Side-chain swaps in a two-helix minibinder against a thioesterase domain-containing protein

Target sequence: MAVESCENRHARLRLDVDHTHLSPGGTVSRPTMMLLADTAVYAAILSTMGAVVLSVTTNLNINFLRKPEPHRSLFGESKLMKVGKRLIVGKVIIYSEHDQEPVAHATCKYSIPPEPISSQDRC

Starting binder sequence: DYKKYERAAKKMMKAFHKNTKTAAKELKKIEKSLSKKEFDKEIAKELEKVFDKAEEAFQKLLNQ

The predicted pose of the binder on its target:
Amino acid sequence: MAVESCENRHARLRLDVDHTHLSPGGTVSRPTMMLLADTAVYAAILSTMGAVVLSVTTNLNINFLRKPEPHRSLFGESKLMKVGKRLIVGKVIIYSEHDQEPVAHATCKYSIPPEPISSQDRC
Amino acid sequence: DYKKYERAAKKMMKAFHKNTKTAAKELKKIEKSLSKKEFDKEIAKELEKVFDKAEEAFQKLLNQ
């Protein structure tokens, strides 16, 4: 997998599909697509906000719309819809190389934990 | 069997989330010393490694 770009509020990832990415039914596995979506969003977050540590709970909801062709590259393209102090909302479109229709769509919400209060600030 | 497959997928996603936290901590160590363009390249490099580790863990569990 390669990150083709990550920039403010956006990332694009390419997965060159091989047999390890396929489900027993011969199509790209759902775990592979979920991993691609999560990685695409996290790349956009890090580029936008810097090196932040996300909460332990990830709210990724993915809709599998079409079966991707097993011999084409997949792209995961993320966009951050909201970048708040403690809440980030993003979306991901997964699509095959040379295909205008998405194969999956994901939405996600991430919490950023508050930074610990410094002991110096208490004095 | 489907239970083995589901269990492997769950472990893969768990390892991914753990390793993304580690990657963020490593990126924090170098963030101040890099330009924005250089930092984005380091993000790419770290997440490509985390993705590959997650896939490797998944395949290892399936092949047991």
């Amino acid at each position: 997998m390669a990150v083709e770009s990550c920039e403010n509020r956006h990332a694009r990832l390419r997965l060159d599909v091989d047999h390890t990415h396929l489900s027993p039914g011969g199509t790209v596995s759902r775990p592979t697509m979920m991993l691609l979506a999560d990685t695409a969003v996290y790349a956009a977050i890090l580029s936008t906000m810097g090196a932040v540590v996300l909460s332990v709970t990830t709210n990724l909801n993915i809709n599998f719309l079409r079966k991707p062709e097993p011999h084409r590259s997949l792209f995961g393209e993320s966009k951050l819809m909201k970048v708040g102090k403690r809440l980030i909302v993003g979306k991901v479109i997964i699509y095959s190389e040379h295909d205008q229709e998405p194969v999956a769509h994901a939405t996600c919400k991430y919490s950023i934990p508050p930074e610990p209060i410094s002991s110096q600030d208490r004095c | 069997d489907y239970k083995k497959y589901e269990r492997a997928a769950k472990k893969m996603m768990k390892a991914f989330h753990k390793n993304t936290k580690t990657a963020a901590k490593e990126l924090k160590k170098i963030e101040k010393s890099l330009s924005k363009k250089e930092f984005d390249k380091e993000i790419a490099k770290e997440l490509e490694k985390v993705f590959d580790k997650a896939e490797e863990a998944f395949q290892k569990l399936l092949n047991q």

The target is a thioesterase domain-containing protein from Pseudomonadota. The site centres on the helix running from target Pro31 to Ser47, where Asp38 lies among the largely nonpolar side chains of Leu35, Tyr42 and Leu46. The target's N-terminal segment, its Thr20 and His21, and its loop around Ala51 form the edges. The 64-residue binder covers this surface with two helices, placing Phe16 from helix 1 and Leu47 and Phe51 from helix 2 near the middle.

All structures, and all verdicts on whether a swap strengthens, weakens or maintains binding, come from computation rather than measurement. Each step modifies the incumbent, the best design so far, and is compared with it; swaps are discarded unless stated otherwise.

Step 1, p.Phe16His + p.Ala24Gln + p.Leu47Gln, is predicted to bind far more weakly. The variant cannot be placed reliably, so its contacts are unknown. In the incumbent, Phe16 rests on target Leu35, Asp38 and Thr39, Ala24 on target Val53, and Leu47 on target Thr39, Tyr42, Ala43 and Leu46. Making all three more polar probably removes too much hydrophobic surface.

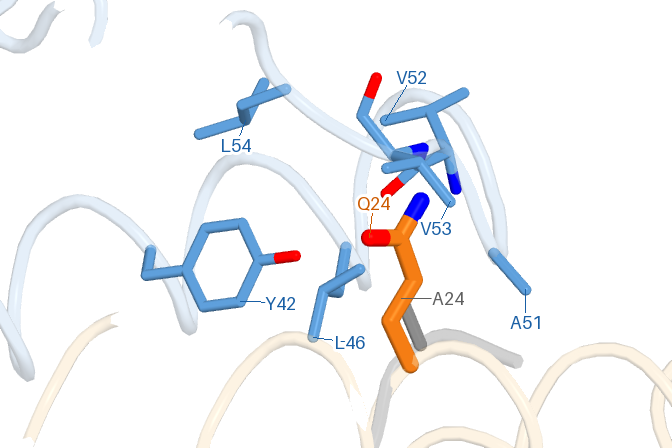
The p.Ala24Gln swap near target Tyr42, Ala51 and Val53, with the variant laid onto the incumbent's pose, the old side chain gray, the new one orange and target residues blue. Here and below, any dashes link polar atoms that lie close in one sampled model; the text counts only contacts that most of the models share.

Step 2, p.His17Gln + p.Asp40Arg, is predicted to bind more tightly and becomes the incumbent. In helix 2, Asp40 touches target Cys6 and hydrogen-bonds to Ser47; the longer arginine also reaches target Glu7 and Cys123 and bonds to the Ser47 backbone. Binder residues 17 and 36 lose their hydrogen bonds to target Asp38 and Ser47, respectively. Trading negative for positive charge near target Glu7 may outweigh these losses, although neither swap is tested alone.

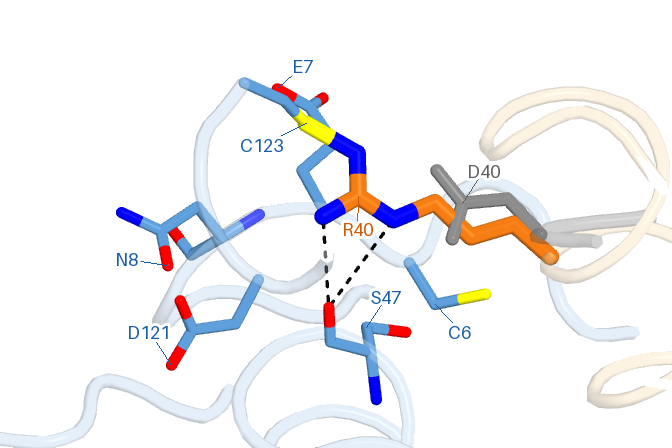
The p.Asp40Arg swap beside target Cys6, Glu7, Ser47 and Cys123.

Step 3, p.Ile43Val + p.Ala44Leu, is predicted to bind more weakly. Shortening binder residue 43 keeps target Leu46 in reach but gives up Cys6 and Ser47. Next to it on helix 2, Leu44 adds target Cys6 to the existing Val3 contact. Either this fails to replace the lost packing, or leucine is too bulky here.

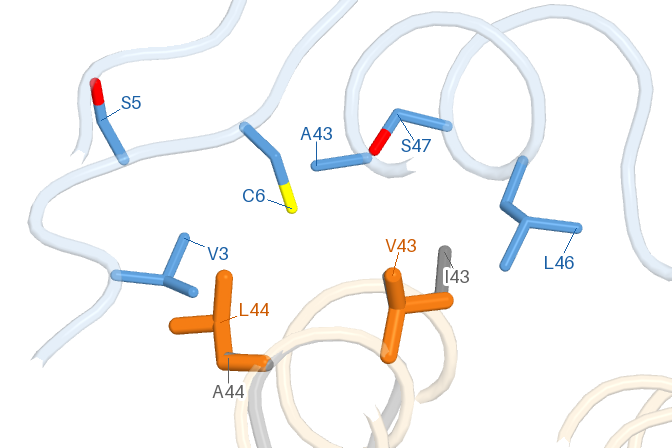
The p.Ile43Val + p.Ala44Leu swaps with target Val3, Cys6, Leu46 and Ser47.

Step 4 introduces p.Phe16Asn + p.Glu48Met + p.Gln59Ser, and the variant is predicted to bind more weakly. Binder Asn16 keeps target Leu35 and hydrogen-bonds to Asp38, but no longer covers Thr39. On helix 2, Met48 cannot make glutamate's bond to the target Val3 backbone, and Ser59 falls short of target Thr20. Any of these losses could contribute.

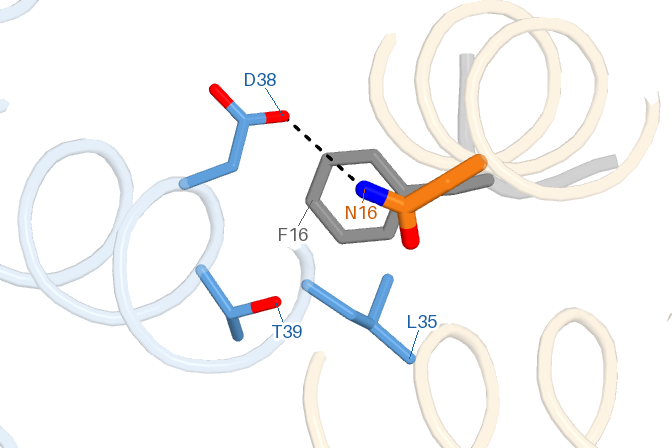
The p.Phe16Asn swap facing target Leu35, Asp38 and Thr39.

With p.Ala24Asn + p.Ala54Tyr, step 5 is predicted to bind far more weakly. Binder Asn24 settles against target Ala51, which alanine only grazes, and Tyr54 meets target Leu35 as alanine does. However, binder Met12 loses target Pro31 and Leu35, and binder Phe51 loses target Leu36. The large ring may push its neighbours off this hydrophobic patch.

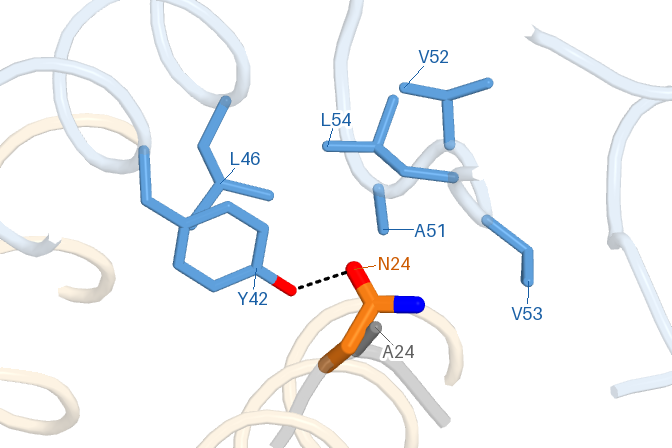
The p.Ala24Asn swap near target Tyr42, Ala51 and Val53.

Step 6, p.Leu27Trp + p.Phe51Arg, is predicted to bind far more weakly. No dependable model of the complex emerges. The incumbent's Leu27 only skims target Leu46 and Ala51, whereas its Phe51 sits among target Met1, Leu15, Leu35, Leu36 and Thr39. Burying a charge in that pocket is a likely cause, though the bulky tryptophan may also interfere.

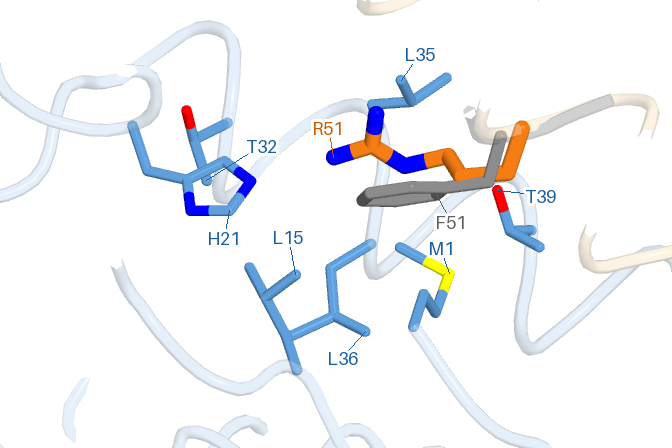
The p.Phe51Arg swap among target Met1, Leu15, Leu35, Leu36 and Thr39.

In step 7, p.Asp52Met + p.Ala54Lys gives a design predicted to bind more weakly. Binder residue 52 goes from brushing target Met1 to having no lasting partner. Lys54 still touches target Leu35, but binder Met12 again loses target Pro31 and Leu35, while binder Met13 picks up target Pro31 and Met34. The parallel with step 5 suggests that a large residue 54 displaces helix 1.

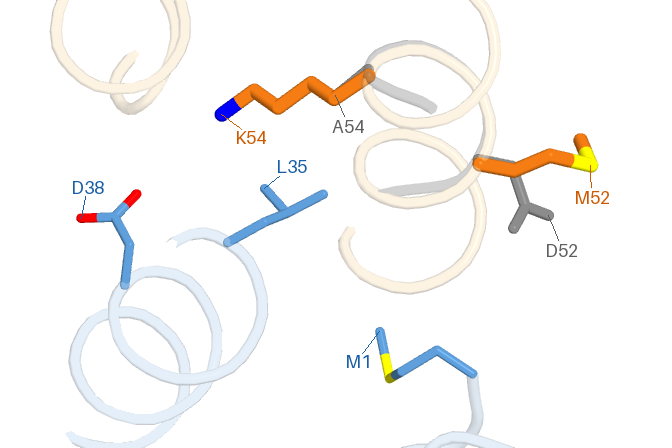
The p.Asp52Met + p.Ala54Lys swaps with target Met1, Leu35 and Asp38.

Step 8, p.Phe16Lys + p.Glu31Asn, is predicted to bind more weakly. Binder Lys16 retains packing against target Leu35 and Thr39 and forms a salt bridge with Asp38, while binder residue 31 loses its light touch on target Gly50 and Ala51. The salt bridge may not repay the cost of removing water from a lysine in so central a position.

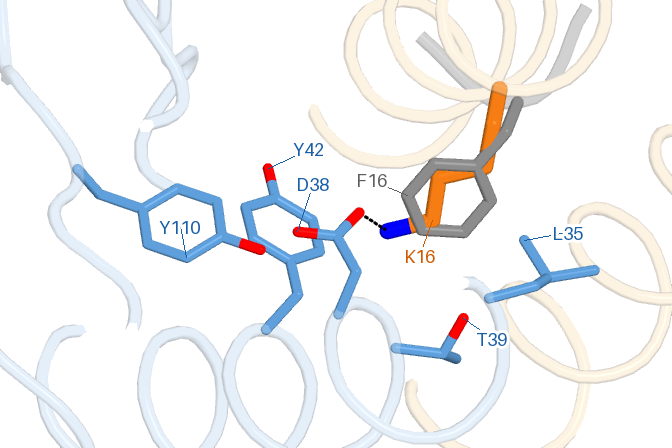
The p.Phe16Lys swap beside target Leu35, Asp38 and Thr39.

Step 9 combines p.Phe16Leu + p.Arg40Met and is predicted to bind more weakly. Binder Leu16 keeps target Leu35 and Asp38 but misses Thr39. Met40 lies against target Cys6 and Ser47, without arginine's backbone hydrogen bond or its reach to Glu7 and Cys123. Both swaps shed contacts, so their effects cannot be separated.

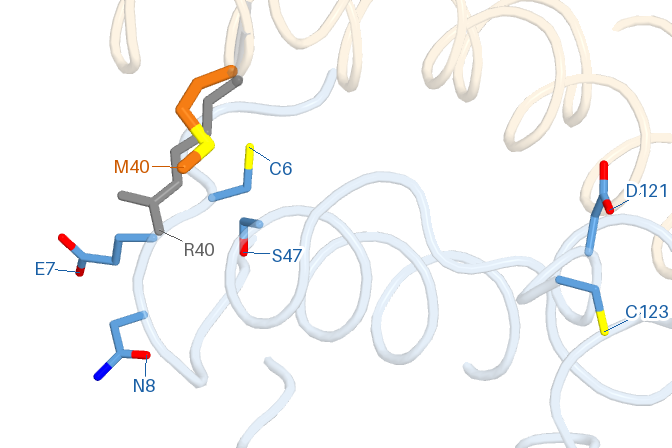
The p.Arg40Met swap near target Cys6, Glu7, Ser47 and Cys123.

Step 10, p.Phe16His + p.Thr20Lys + p.Glu55Met, is predicted to bind more tightly, and all three swaps join those of step 2 in the incumbent. Where binder Thr20 simply leans on target Tyr42, Lys20 adds a salt bridge to target Asp38, a hydrogen bond to Tyr110 and a backbone-mediated bond to Tyr42. Binder His16 stays on target Leu35 and replaces phenylalanine's packing against Asp38 and Thr39 with hydrogen bonds. On helix 2, Met55 exchanges a hydrogen bond to target His21 for packing against His21 and Leu35, while Phe51 loses target Thr39.

Together the swaps appear to match the surface better, with polar partners for target Asp38 and nonpolar cover for Leu35, but none can be credited alone. The histidine also appears in step 1, which suggests that the loss there depends on the accompanying glutamines or on the absence of its present companions.

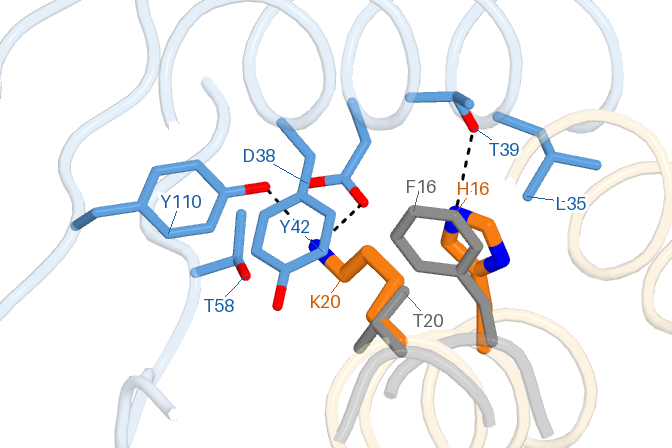
The p.Phe16His + p.Thr20Lys swaps with target Leu35, Asp38, Thr39, Tyr42 and Tyr110.

Step 11, p.Lys20Arg + p.Ile43Met + p.Met55Ile, is predicted to bind about as tightly as the incumbent, which stays. Binder Arg20 preserves the salt bridge to target Asp38 and rests against Tyr110 instead of bonding to it. Met43 adds target Ala43 to Cys6 and Leu46, and Ile55 adds target Thr20 to His21 and Leu35. Each swap conserves charge or hydrophobicity, which probably explains the tolerance.

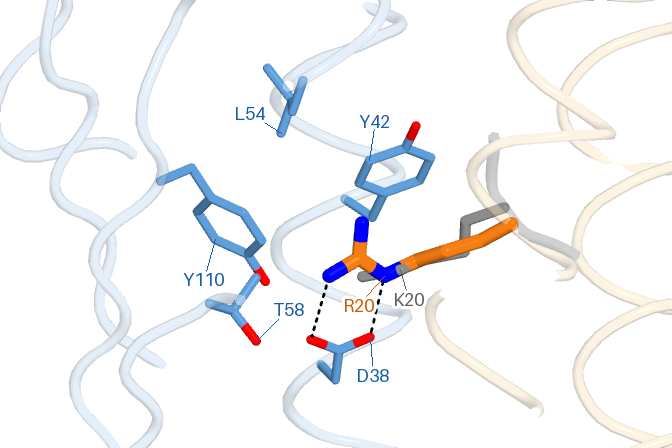
The p.Lys20Arg swap facing target Asp38, Tyr42 and Tyr110.

With p.Ala44Ile + p.Phe58Asn + p.Gln59Arg, step 12 is predicted to bind more weakly. Binder Asn58 loses the ring's contact with target Pro31, and Arg59 touches target Thr20 without glutamine's backbone bond. Ile44 reaches target Cys6 as well as Val3, while nearby binder Arg40 gains a salt bridge to target Glu7 but loses its bond to Ser47. Uncovering the proline and crowding at position 44 are both plausible causes.

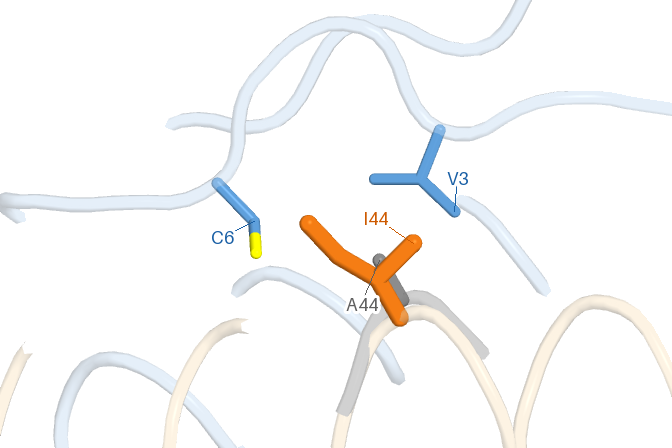
The p.Ala44Ile swap beside target Val3 and Cys6.

Step 13, p.Glu31Gln + p.Ala54Ser, leaves predicted binding about the same. Like glutamate, binder Gln31 lies on target Gly50 and bonds to the Ala51 backbone, so the charge seems unnecessary. Ser54 keeps target Leu35 and, unlike tyrosine or lysine, is apparently small enough to leave binder Met12 in place.

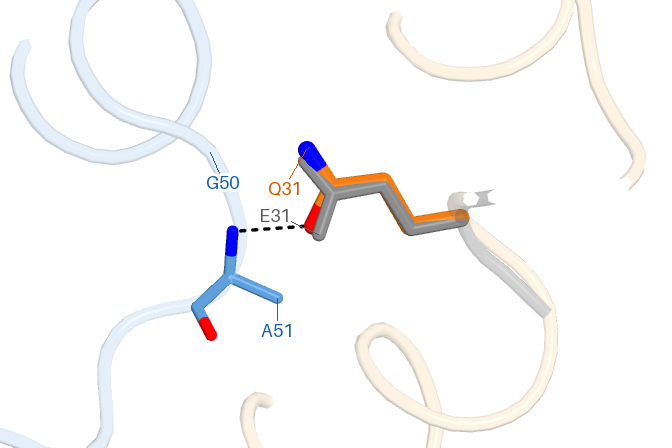
The p.Glu31Gln swap next to target Gly50 and Ala51.

Step 14, p.His16Met + p.Phe39Tyr + p.Phe51Leu, is predicted to bind far more weakly. Binder Met16 touches target Leu35 and Thr39 but lacks histidine's hydrogen bonds. Leu51 keeps target Met1 and Leu35 while losing Leu15 and Leu36. New bonds from binder Tyr39 to the backbone of target Leu46 and Ala51 do not rescue the design. Read alongside step 6, this points to a need for a large nonpolar residue 51, without isolating it.

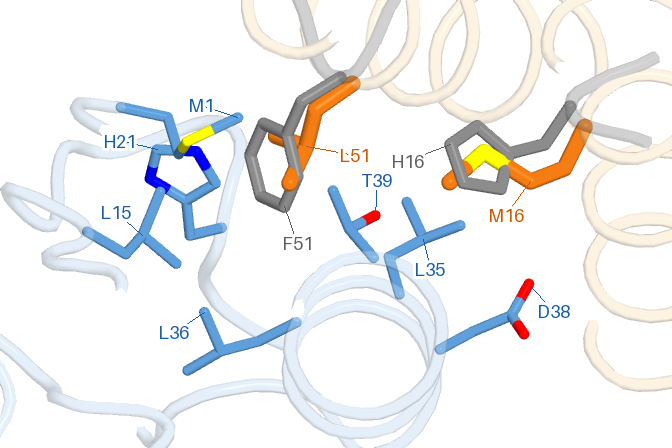
The p.His16Met + p.Phe51Leu swaps among target Leu15, Leu35, Leu36, Asp38 and Thr39.

In step 15, p.Met12Glu + p.Glu31Leu + p.Ala44Glu yields a variant predicted to bind far more weakly. Binder residue 12 leaves target Pro31 and Leu35, and binder Tyr5 and Ala9 also come off the proline. Leu31 cannot keep the side-chain bond to target Ala51, although Glu44 gains one to the target Val3 backbone. A carboxylate facing the nonpolar patch plausibly loosens the start of helix 1.

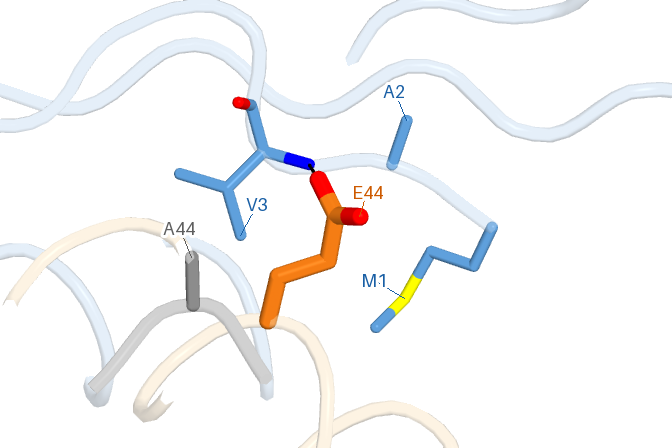
The p.Ala44Glu swap near target Met1, Ala2 and Val3.

Step 16, p.Ala24Gly + p.Phe39Tyr + p.Glu48Asp, is predicted to bind about equally well. Binder residue 24 remains marginal to the interface. The hydroxyl added at binder position 39 again bonds to the backbone of target Leu46 and Ala51, while the shorter Asp48 loses target Ala2 and the Val3 bond. Gain and loss may cancel, or both may be minor.

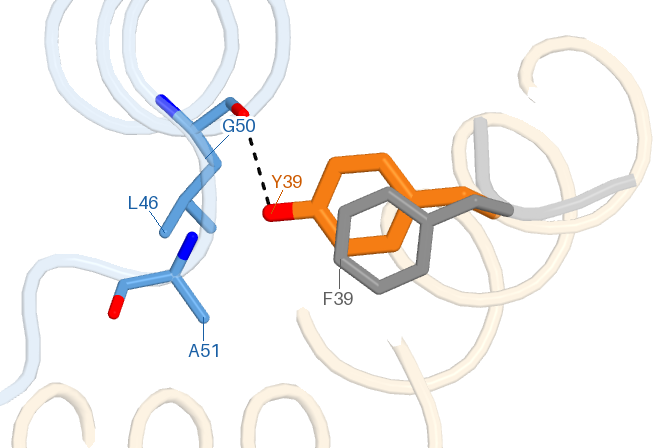
The p.Phe39Tyr swap beside target Leu46, Gly50 and Ala51.

Step 17 introduces p.Glu48Lys + p.Ala54Ser, with essentially no change in predicted binding. Binder Lys48 gives up target Ala2 and the Val3 bond and only brushes Met1, while Ser54 stays on target Leu35. Tolerance of a charge reversal suggests that the contacts of binder Glu48 contribute little.

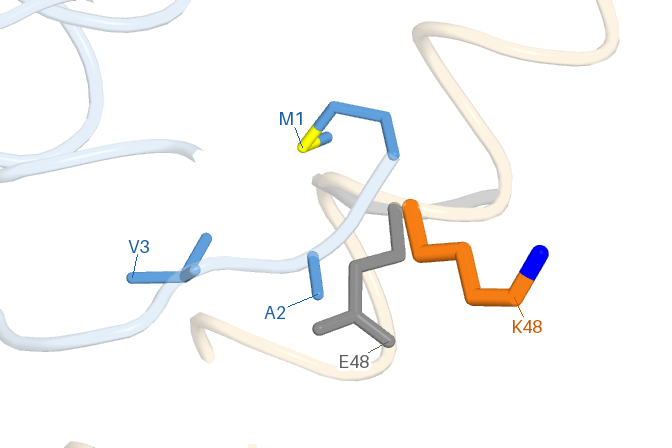
The p.Glu48Lys swap with target Met1, Ala2 and Val3.

Step 18, p.Ala54Ser + p.Phe58Tyr, is predicted to bind about as tightly as the incumbent. Binder Ser54 and Tyr58 preserve the contacts with target Leu35 and Pro31, respectively, although binder Tyr5 slips off the proline. In contrast to the asparagine of step 12, tyrosine retains a flat aromatic face, which probably suits the proline ring.

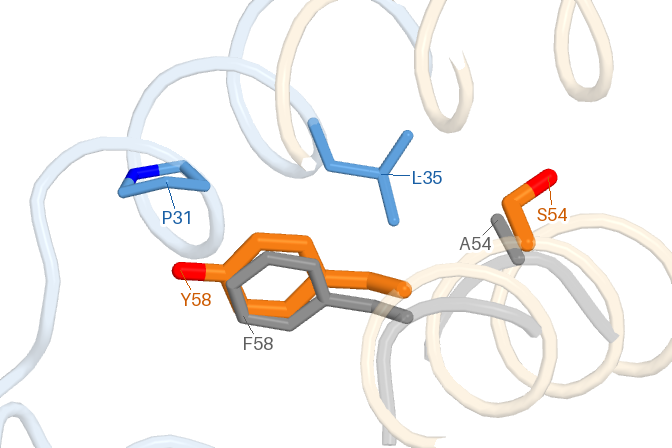
The p.Ala54Ser + p.Phe58Tyr swaps near target Pro31 and Leu35.

Step 19, p.Tyr5Thr + p.His16Thr + p.Leu47Met, leaves predicted binding roughly unchanged. Binder Thr5 loses target Pro31, and Thr16 keeps target Leu35 without histidine's hydrogen bonds. Met47 holds target Tyr42, Ala43 and Leu46 and adds Thr39. The extra packing may compensate, or those bonds may matter little once binder Lys20 pairs with target Asp38.

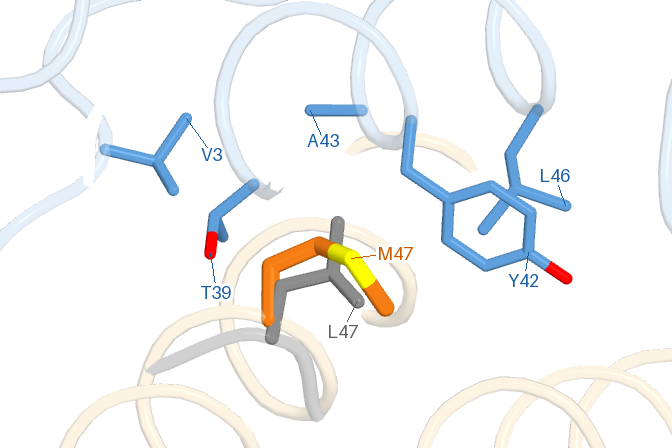
The p.Leu47Met swap among target Thr39, Tyr42, Ala43 and Leu46.

The best design overall is the incumbent from step 10, which carries p.Phe16His + p.His17Gln + p.Thr20Lys + p.Asp40Arg + p.Glu55Met. It is predicted to bind more tightly than the starting design, and its interface is modelled with confidence.

Final binder sequence: DYKKYERAAKKMMKAHQKNKKTAAKELKKIEKSLSKKEFRKEIAKELEKVFDKAMEAFQKLLNQ

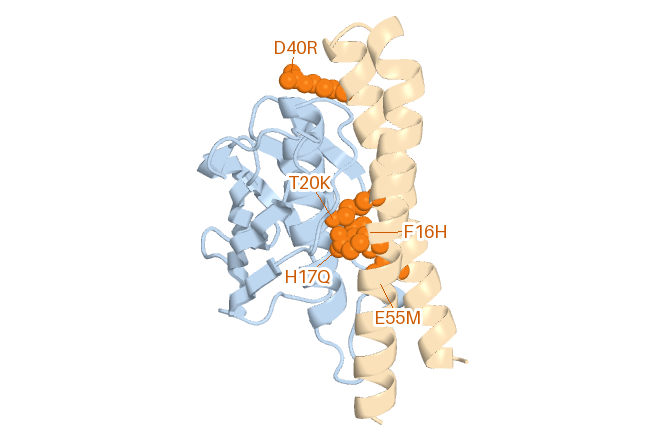
The final complex, with the target pale blue, the binder pale orange and side chains that differ from the start shown as orange spheres.

Because every step combines swaps, preferences at single positions remain inferences. The predictions favor a hydrophobic core on the binder: phenylalanine at 51 for the pocket lined by target Leu15, Leu35 and Leu36, leucine or methionine at 47, and isoleucine or methionine at 43. Over target Pro31 and Leu35, they favor methionine at 12, methionine or isoleucine at 55 and an aromatic ring at 58. The preferred charged residues are lysine or arginine at 20, paired with target Asp38, and arginine at 40, near target Glu7 and Ser47. Alongside binder Lys20, histidine fits at 16, and threonine is tolerated in one combination.

Binder positions 5 and 48 appear permissive, whereas 54 is best kept to alanine or serine and 44 to alanine. The predictions argue against bulk at those two small positions, charge at 12 or 51, a smaller side chain at 51, and polar amides at 47 or 58.